The target was a bacterial DUF1905 domain-containing protein.

Target sequence: MRVEFEAELWIWEARRGEGWTFVSLPVEQSELIREVTEGVVRRGFGSLRVRATVGASTWTTSIFPGSGEGAYVLPIKRKIRTAESLEAGDATSVTVELLDL

Starting nanobody, numbered sequentially along the chain: QLQLVESGGGLVQPGGSLRLSCEASGFKREDPAMGWYRQAPGKQRELVAYIFVFGRPYYADSVKGRFTISRDNAKNTVYLQMNSLRPEDTAIYYCAKMEFDESGEYKEYWGKGTPVTVSS

Backbone model:
Amino acid sequence: MRVEFEAELWIWEARRGEGWTFVSLPVEQSELIREVTEGVVRRGFGSLRVRATVGASTWTTSIFPGSGEGAYVLPIKRKIRTAESLEAGDATSVTVELLDL
Amino acid sequence: QLQLVESGGGLVQPGGSLRLSCEASGFKREDPAMGWYRQAPGKQRELVAYIFVFGRPYYADSVKGRFTISRDNAKNTVYLQMNSLRPEDTAIYYCAKMEFDESGEYKEYWGKGTPVTVSS
């Protein structure tokens, strides 16, 4: 399963160390992902392995449920943000492909 | 040493309440998420609840409306308030902490567990 969406990067600020930058998947696509993966064995914190693409960058990572019925979140590590010249507040096109179907 | 230390477990009657605590120590980074798993005898470990530092908790369907997770970021501590306990809530409860590495993979850390028994 593969989904494409536009999302804004947002930042969680750590009290200690570097924070984390995320995008949120749209609620409708997050619901579809839950339906398609109903029988899939999940990884830690209910996560799913994905191949993510932003601009010219493609990497393997995980998406995490925000709430049981909320949008999934995708962490965007600094190496990817630097390569794609992205920062919190920017919008970008994101492709997410589920790996463990 | 990296440690997750659970406390607050015990024996309680059905309908009772317990409050679990988990303190994280020795970690150099503040993590984006902490949570609770449980494992009943003869069953696989299951996710109960977790919370990101931005305050959006997740709950398993079996505990929604009865359990509440909260976090004290200043103390690096997560709490699980368990109300209206049922015999099926009997399990060892484990605190868990998540950290992401540079490749986008994550690593989970686990406590030793605190036993909870719900029995009349």

All structures and binding outcomes here were computed, and none was checked by experiment.

## Variant 1: position 106

Binder Tyr106, in CDR3, was changed to Phe. The tyrosine had hydrogen-bonded to the target's Gly44 backbone and rested against Phe64. When the change was modeled, the complex was essentially unaffected. The new ring packed against both residues without the hydrogen bond, suggesting that the hydroxyl was dispensable here. The starting design remained the current lead.

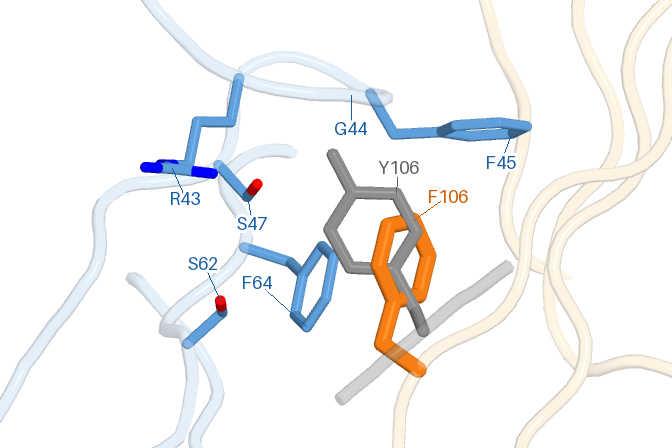
Tyr106 to Phe, with the old side chain gray, the new one orange, and target residues, including Gly44 and Phe64, blue. Only one of the repeated predictions is pictured each time, with dashes for its possible hydrogen bonds; the description keeps to bonds found in a majority of the models.

## Variant 2: positions 30, 100 and 103

The binder changes were Glu30 to Arg, Phe100 to Leu and Ser103 to Asp. On the target, the glutamate had contacted Trp12, Ala14 and Arg15, the phenylalanine Trp20, Phe64 and Pro75, and the serine, faintly, Lys77. Predicted binding was on par with the current lead. Arg30 kept only target Ala14, while Leu100 met target Trp20 and Phe22, so losses and gains may have balanced.

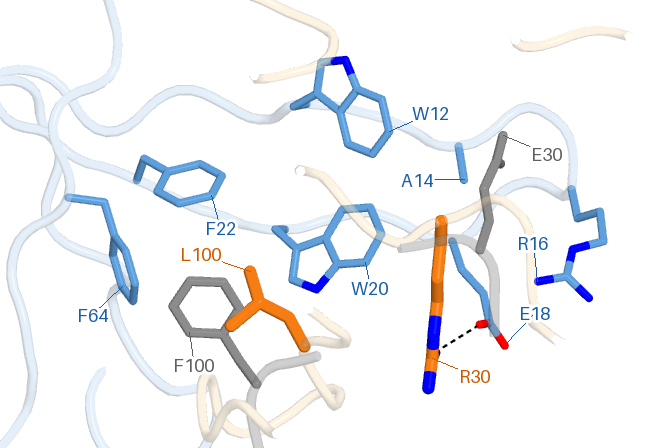
Glu30 to Arg and Phe100 to Leu, with target Trp12, Ala14, Trp20 and Phe22.

## Variant 3: position 29

Binder Arg29, which lay against target Trp20 and hydrogen-bonded to the Glu18 backbone, became Lys. Computed affinity was similar to the current lead's. The lysine merely grazed target Arg16, but a new salt bridge between binder Arg56 and target Glu69 may have compensated.

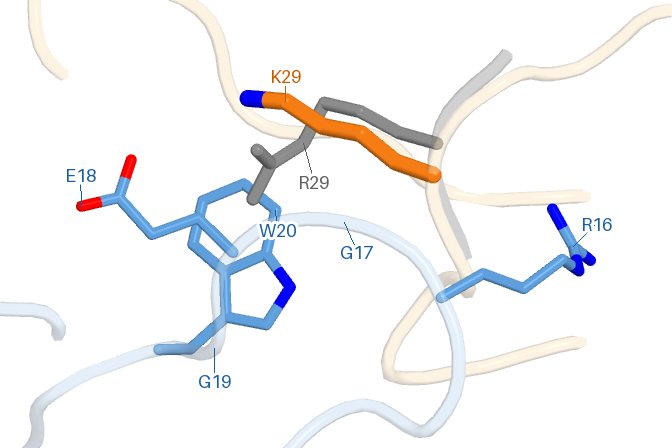
Arg29 to Lys, with target Arg16, Glu18 and Trp20.

## Variant 4: positions 32, 50 and 52

This binder combined Pro32 to Ile, Tyr50 to Val and Phe52 to Met. On the target, the proline had touched Trp12 and Trp20, the tyrosine Phe45 and Pro65, and the phenylalanine Val73. The modeled complex was about as stable as before. Ile32 met target Phe22, Val50 kept target Phe45, and Met52 reached target Phe64 and Gly66, apparently an even exchange of nonpolar contacts.

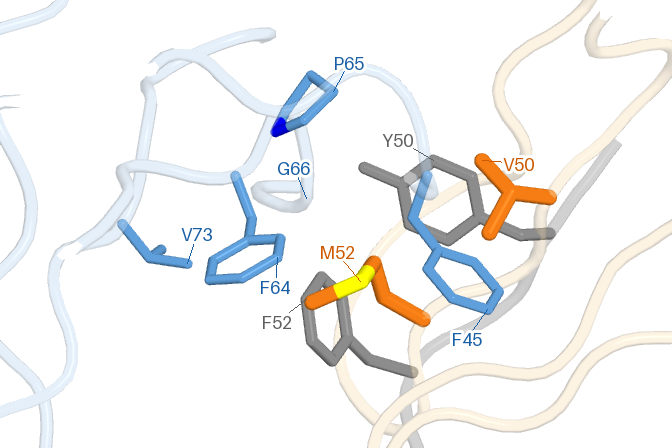
Tyr50 to Val and Phe52 to Met, with target Phe45, Phe64, Pro65 and Val73.

## Variant 5: positions 31, 33, 34 and 53

The binder received Asp31 to Ser, Ala33 to Ile, Met34 to Ser and Val53 to Gly. The valine had packed against target Trp12, the aspartate and methionine had brushed target Trp12 and Phe45 respectively, and the alanine had no lasting partner. Predicted binding was better, and this variant became the current lead.

Ile33 now reached target Phe45 and Phe64, while the other new residues made only glancing contact. Covering aromatic surface with a branched aliphatic side chain plausibly helped, although no change was tested alone.

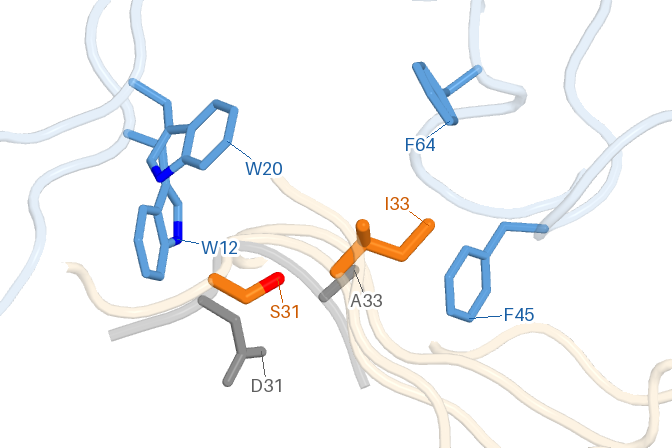
Ala33 to Ile and Asp31 to Ser, with target Trp12, Trp20, Phe45 and Phe64.

## Variant 6: positions 29, 30 and 106

The binder changes were Arg29 to Phe, Glu30 to Arg and Tyr106 to Glu. On the target, the arginine had engaged Gly19 and Trp20, the glutamate Trp12, Ala14, Arg15 and Trp20, and the tyrosine Phe64. Expected affinity resembled the current lead's. Phe29 lay against target Ala14 and Trp20, and Arg30 against Ala14 alone. Glu106 hydrogen-bonded to target Ser62, perhaps offsetting the bonds lost from CDR1.

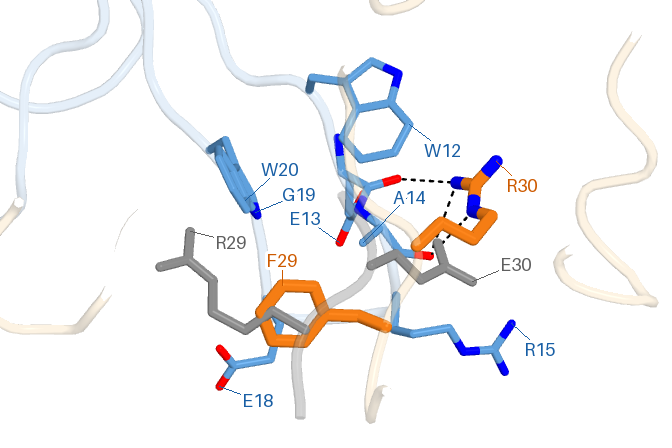
Glu30 to Arg and Arg29 to Phe, with target Ala14, Arg15 and Trp20.

## Variant 7: position 98

Binder Met98, seated against target Phe45 and Phe64, became Leu. In the model, the complex was neither stabilized nor destabilized appreciably. Leucine touched the same rings, suggesting that either hydrophobic side chain could serve.

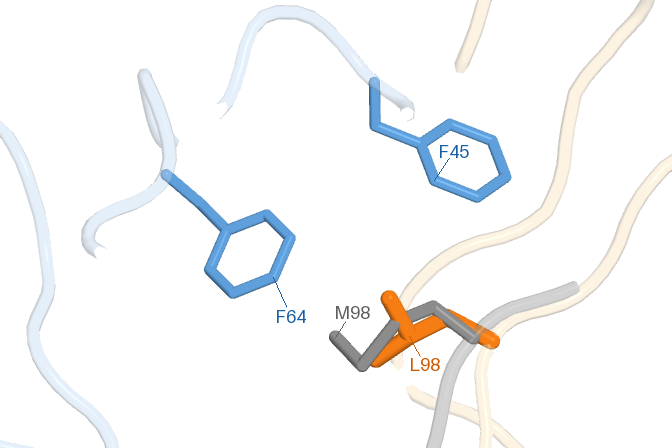
Met98 to Leu, with target Phe45 and Phe64.

## Variant 8: position 30

Binder Glu30 was changed to Gly. It had packed against target Trp12, Ala14 and Arg15, with hydrogen bonds to Arg15 and Trp20. Predicted binding roughly matched the current lead. Glycine only skimmed target Ala14 and Trp20, so the well-connected glutamate apparently contributed little overall, perhaps because its polar contacts only repaid the cost of shedding water.

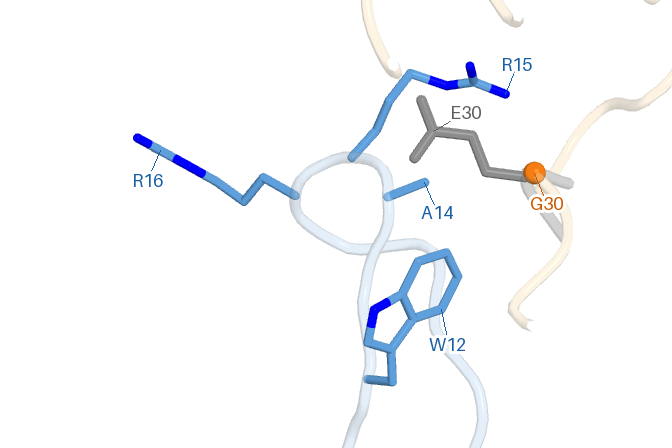
Glu30 to Gly, with target Trp12, Ala14 and Arg15.

## Variant 9: positions 31, 52, 56 and 98

This binder carried Ser31 to Phe, Phe52 to Ile, Arg56 to Phe and Met98 to Leu. Phe52 had contacted target Phe22, Gly66 and Val73, and Met98 target Phe45 and Phe64; the others were peripheral. Computed affinity was little changed. Phe56 found target Trp10, while Ile52 lost target Gly66 and several contacts with target Trp20 disappeared, possibly canceling any gain.

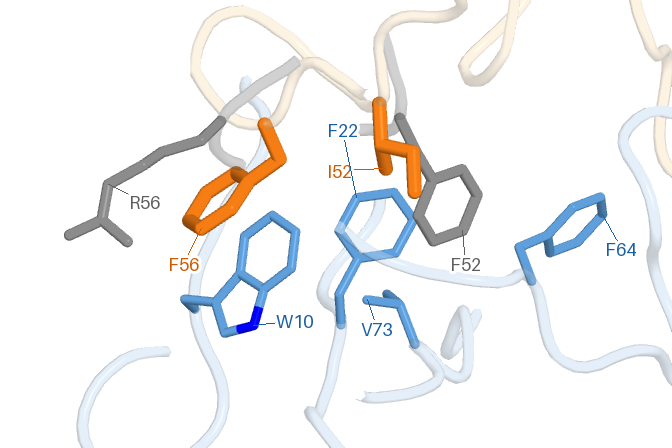
Phe52 to Ile and Arg56 to Phe, with target Trp10, Phe22 and Val73 and the old binder overlaid on the new pose.

## Variant 10: position 54

Binder Phe54, which leaned on target Trp12, became Val. The modeled complex was about as stable as the current lead's. Valine made no persistent contact, implying that the ring had added little by touching Trp12 alone.

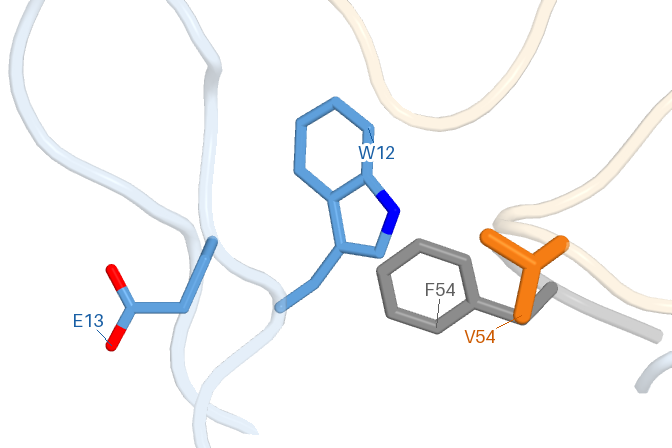
Phe54 to Val, with target Trp12 and Glu13.

## Variant 11: positions 53, 100 and 108

The binder changes were Gly53 to Phe, Phe100 to Val and Glu108 to Leu. Phe100 had rested on target Trp20 and Pro75, while the glycine brushed target Trp12 and the glutamate target Gly44 and Phe45. Predicted binding stayed level with the current lead. Phe53 reached target Trp10, Trp12 and Phe22, and Leu108 target Phe45. However, Val100 lost target Pro75, binder Phe54 left Trp12 and binder Met98 left Phe45, so packing seemed mainly redistributed.

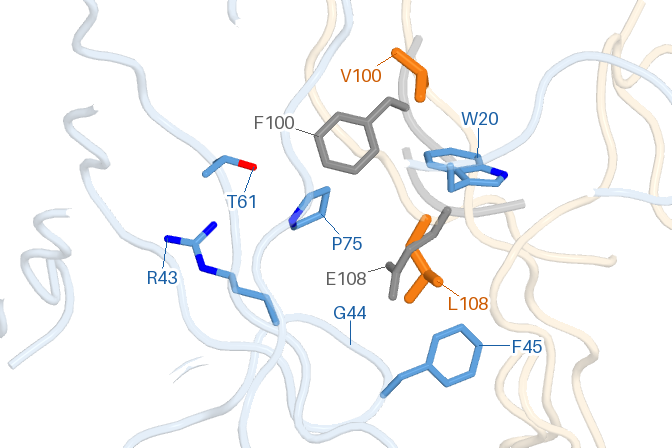
Phe100 to Val and Glu108 to Leu, with target Trp20, Phe45 and Pro75.

## Variant 12: positions 56, 96 and 104

The binder received Arg56 to Asn, Ala96 to Ile and Gly104 to Met. On the target, the alanine had packed against Phe45, while the arginine grazed Ser67 and Gly68 and the glycine Lys77. Expected affinity was similar to the current lead's. Ile96 kept the same partner and Met104 lay along target Lys77, suggesting that added nonpolar bulk offered little at these sites.

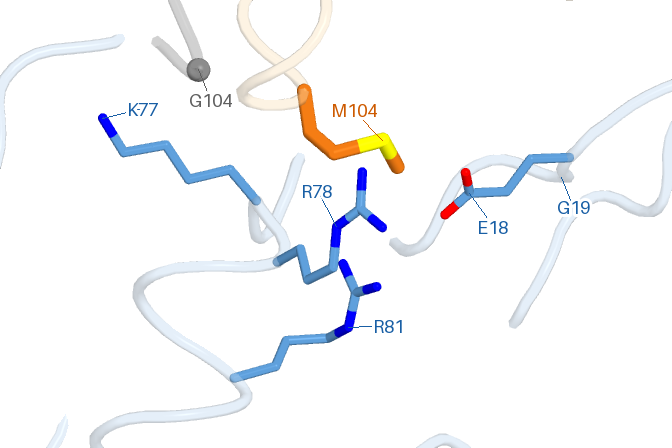
Gly104 to Met, with target Lys77, Arg78 and Arg81 and the old binder overlaid on the new pose.

## Variant 13: positions 58, 99 and 104

This binder combined Tyr58 to Asn, Glu99 to Tyr and Gly104 to Glu. The old residues had touched target Gly68, Trp20 and, lightly, Lys77, respectively. When the changes were modeled, the complex was stabilized, and the variant became the current lead.

Asn58 hydrogen-bonded to the target's Gly68 backbone, and Tyr99 packed against target Trp20. Glu104 lay against target Lys77 and Arg78, forming a salt bridge with the arginine and a hydrogen bond to its backbone. An acid probably suited this basic patch better than methionine had, though the accompanying changes may have contributed.

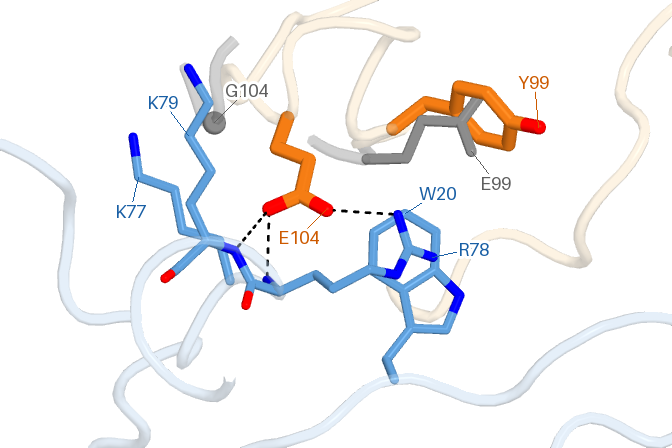
Gly104 to Glu and Glu99 to Tyr, with target Trp20, Lys77 and Arg78.

## Variant 14: position 32

Binder Pro32, which contacted target Trp12, Trp20 and Phe22, became Phe. Predicted binding was better than the current lead's, and the change was carried forward.

The ring kept target Trp12 and reached Phe64, while neighboring CDR1 residues lost hydrogen bonds. Here the gain could be assigned to a single change. A large aromatic side chain probably spanned the target's rings better than proline or the isoleucine of variant 4, neither of which reached Phe64.

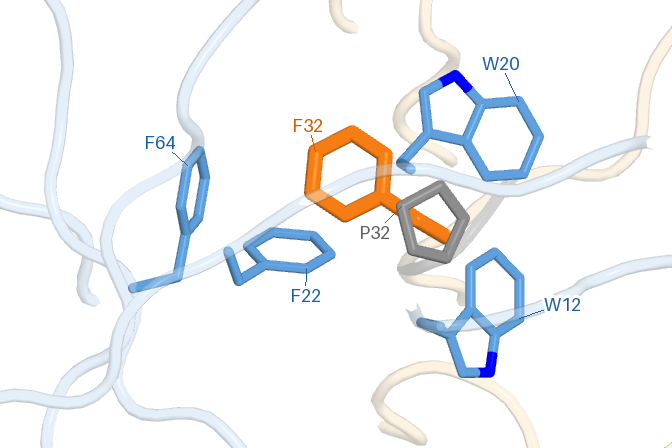
Pro32 to Phe, with target Trp12, Trp20, Phe22 and Phe64.

## Variant 15: positions 29, 54 and 56

The binder changes were Arg29 to Ser, Phe54 to Trp and Arg56 to Ser. Arg29 had touched target Glu18 and Trp20, Phe54 target Trp12 and Ala14, and Arg56 nothing consistently. Computed affinity was higher, making this the current lead.

Trp54 nestled among target Trp10, Trp12, Phe22 and Val73, and binder Phe32 shifted from target Trp12 to Phe22. The serines hardly engaged the target. The broad indole likely covered this hydrophobic patch more fully than phenylalanine or valine, but removing arginines near a partly basic surface may also have helped.

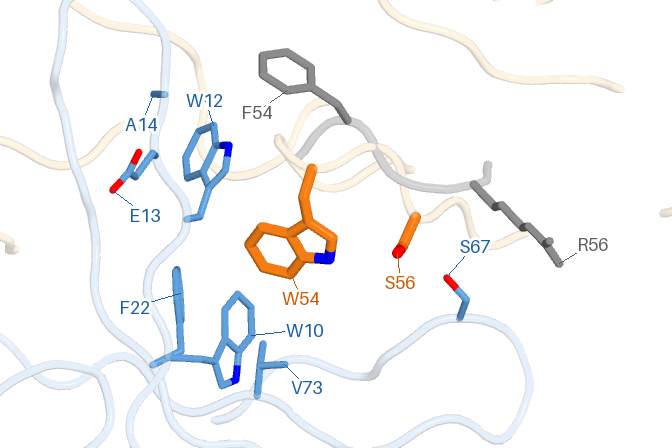
Phe54 to Trp and Arg56 to Ser, with target Trp10, Trp12, Phe22, Ser67 and Val73.

## Variant 16: positions 52, 98, 104 and 106

This binder carried Phe52 to Leu, Met98 to Leu, Glu104 to Ile and Tyr106 to Glu. On the target, the phenylalanine had covered Phe64 through Gly66 and Val73, and the methionine Phe45 and Phe64. The glutamate had contacted target Trp20, Lys77 and Arg78 and formed a salt bridge with Arg81, while the tyrosine engaged Thr61, Ser62 and Phe64. The modeled complex was greatly destabilized, and the current lead was retained.

Ile104 only grazed target Lys77, and Leu52 kept only target Gly66. Glu106 bonded to target Arg49 and Ser62 but left Phe64. Because Leu98 and Glu106 had been tolerated earlier, the lost charge at 104 and reduced packing at 52 were the likelier causes. Still, Tyr106 had since gained contacts, and position 52 had accepted Met and Ile when it touched less of the Phe64 region, so the cause remained unresolved.

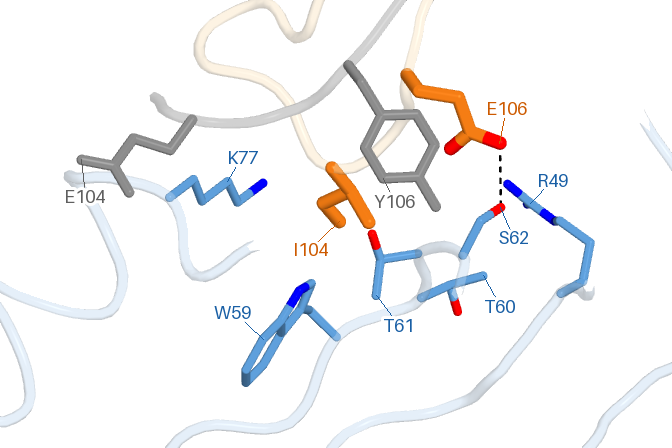
Glu104 to Ile and Tyr106 to Glu, with target Arg49, Ser62 and Lys77 and the old binder overlaid on the new pose.

## The resulting design

Variant 15, which inherited the changes of variants 5, 13 and 14, was best overall. Its interface was confidently modeled, and its predicted binding was far better than the starting design's.

Final sequence: QLQLVESGGGLVQPGGSLRLSCEASGFKSESFISGWYRQAPGKQRELVAYIFGWGSPNYADSVKGRFTISRDNAKNTVYLQMNSLRPEDTAIYYCAKMYFDESEEYKEYWGKGTPVTVSS

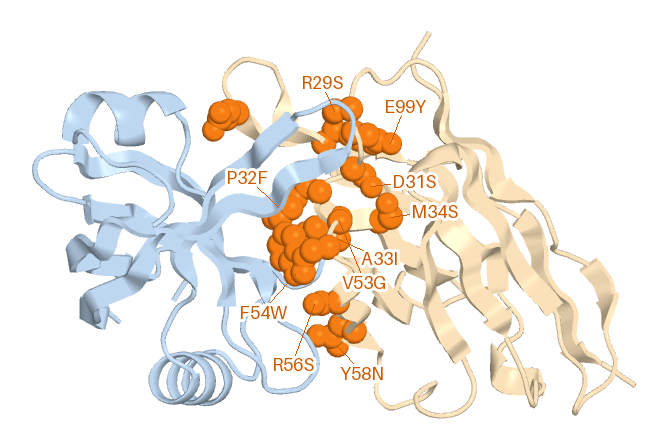
The final complex, with the target pale blue, the binder pale orange and side chains that differ from the start as orange spheres.

The predictions favored a binder that covered the target's aromatic surface and placed an acid beside its basic patch. Large aromatic side chains suited binder positions 32 and 54, with Phe32 against target Phe22 and Phe64 and Trp54 against the target's Trp10 and Trp12 region. Binder Ile33 and Met or Leu at 98 supplied aliphatic packing on target Phe45 and Phe64, flanked by binder Tyr37, Leu47, Tyr50, Phe52, Phe100 and Tyr106. Binder Glu104 and Glu105 complemented target Lys77, Arg78 and Arg81. Of these preferences, only Phe32 was shown to improve the prediction on its own.

Binder positions 29 and 30 were tolerant, and extra nonpolar bulk at 96 and 104 brought no evident benefit. What the predictions disfavored was giving up the acid at 104 together with the rings at 52 and 106.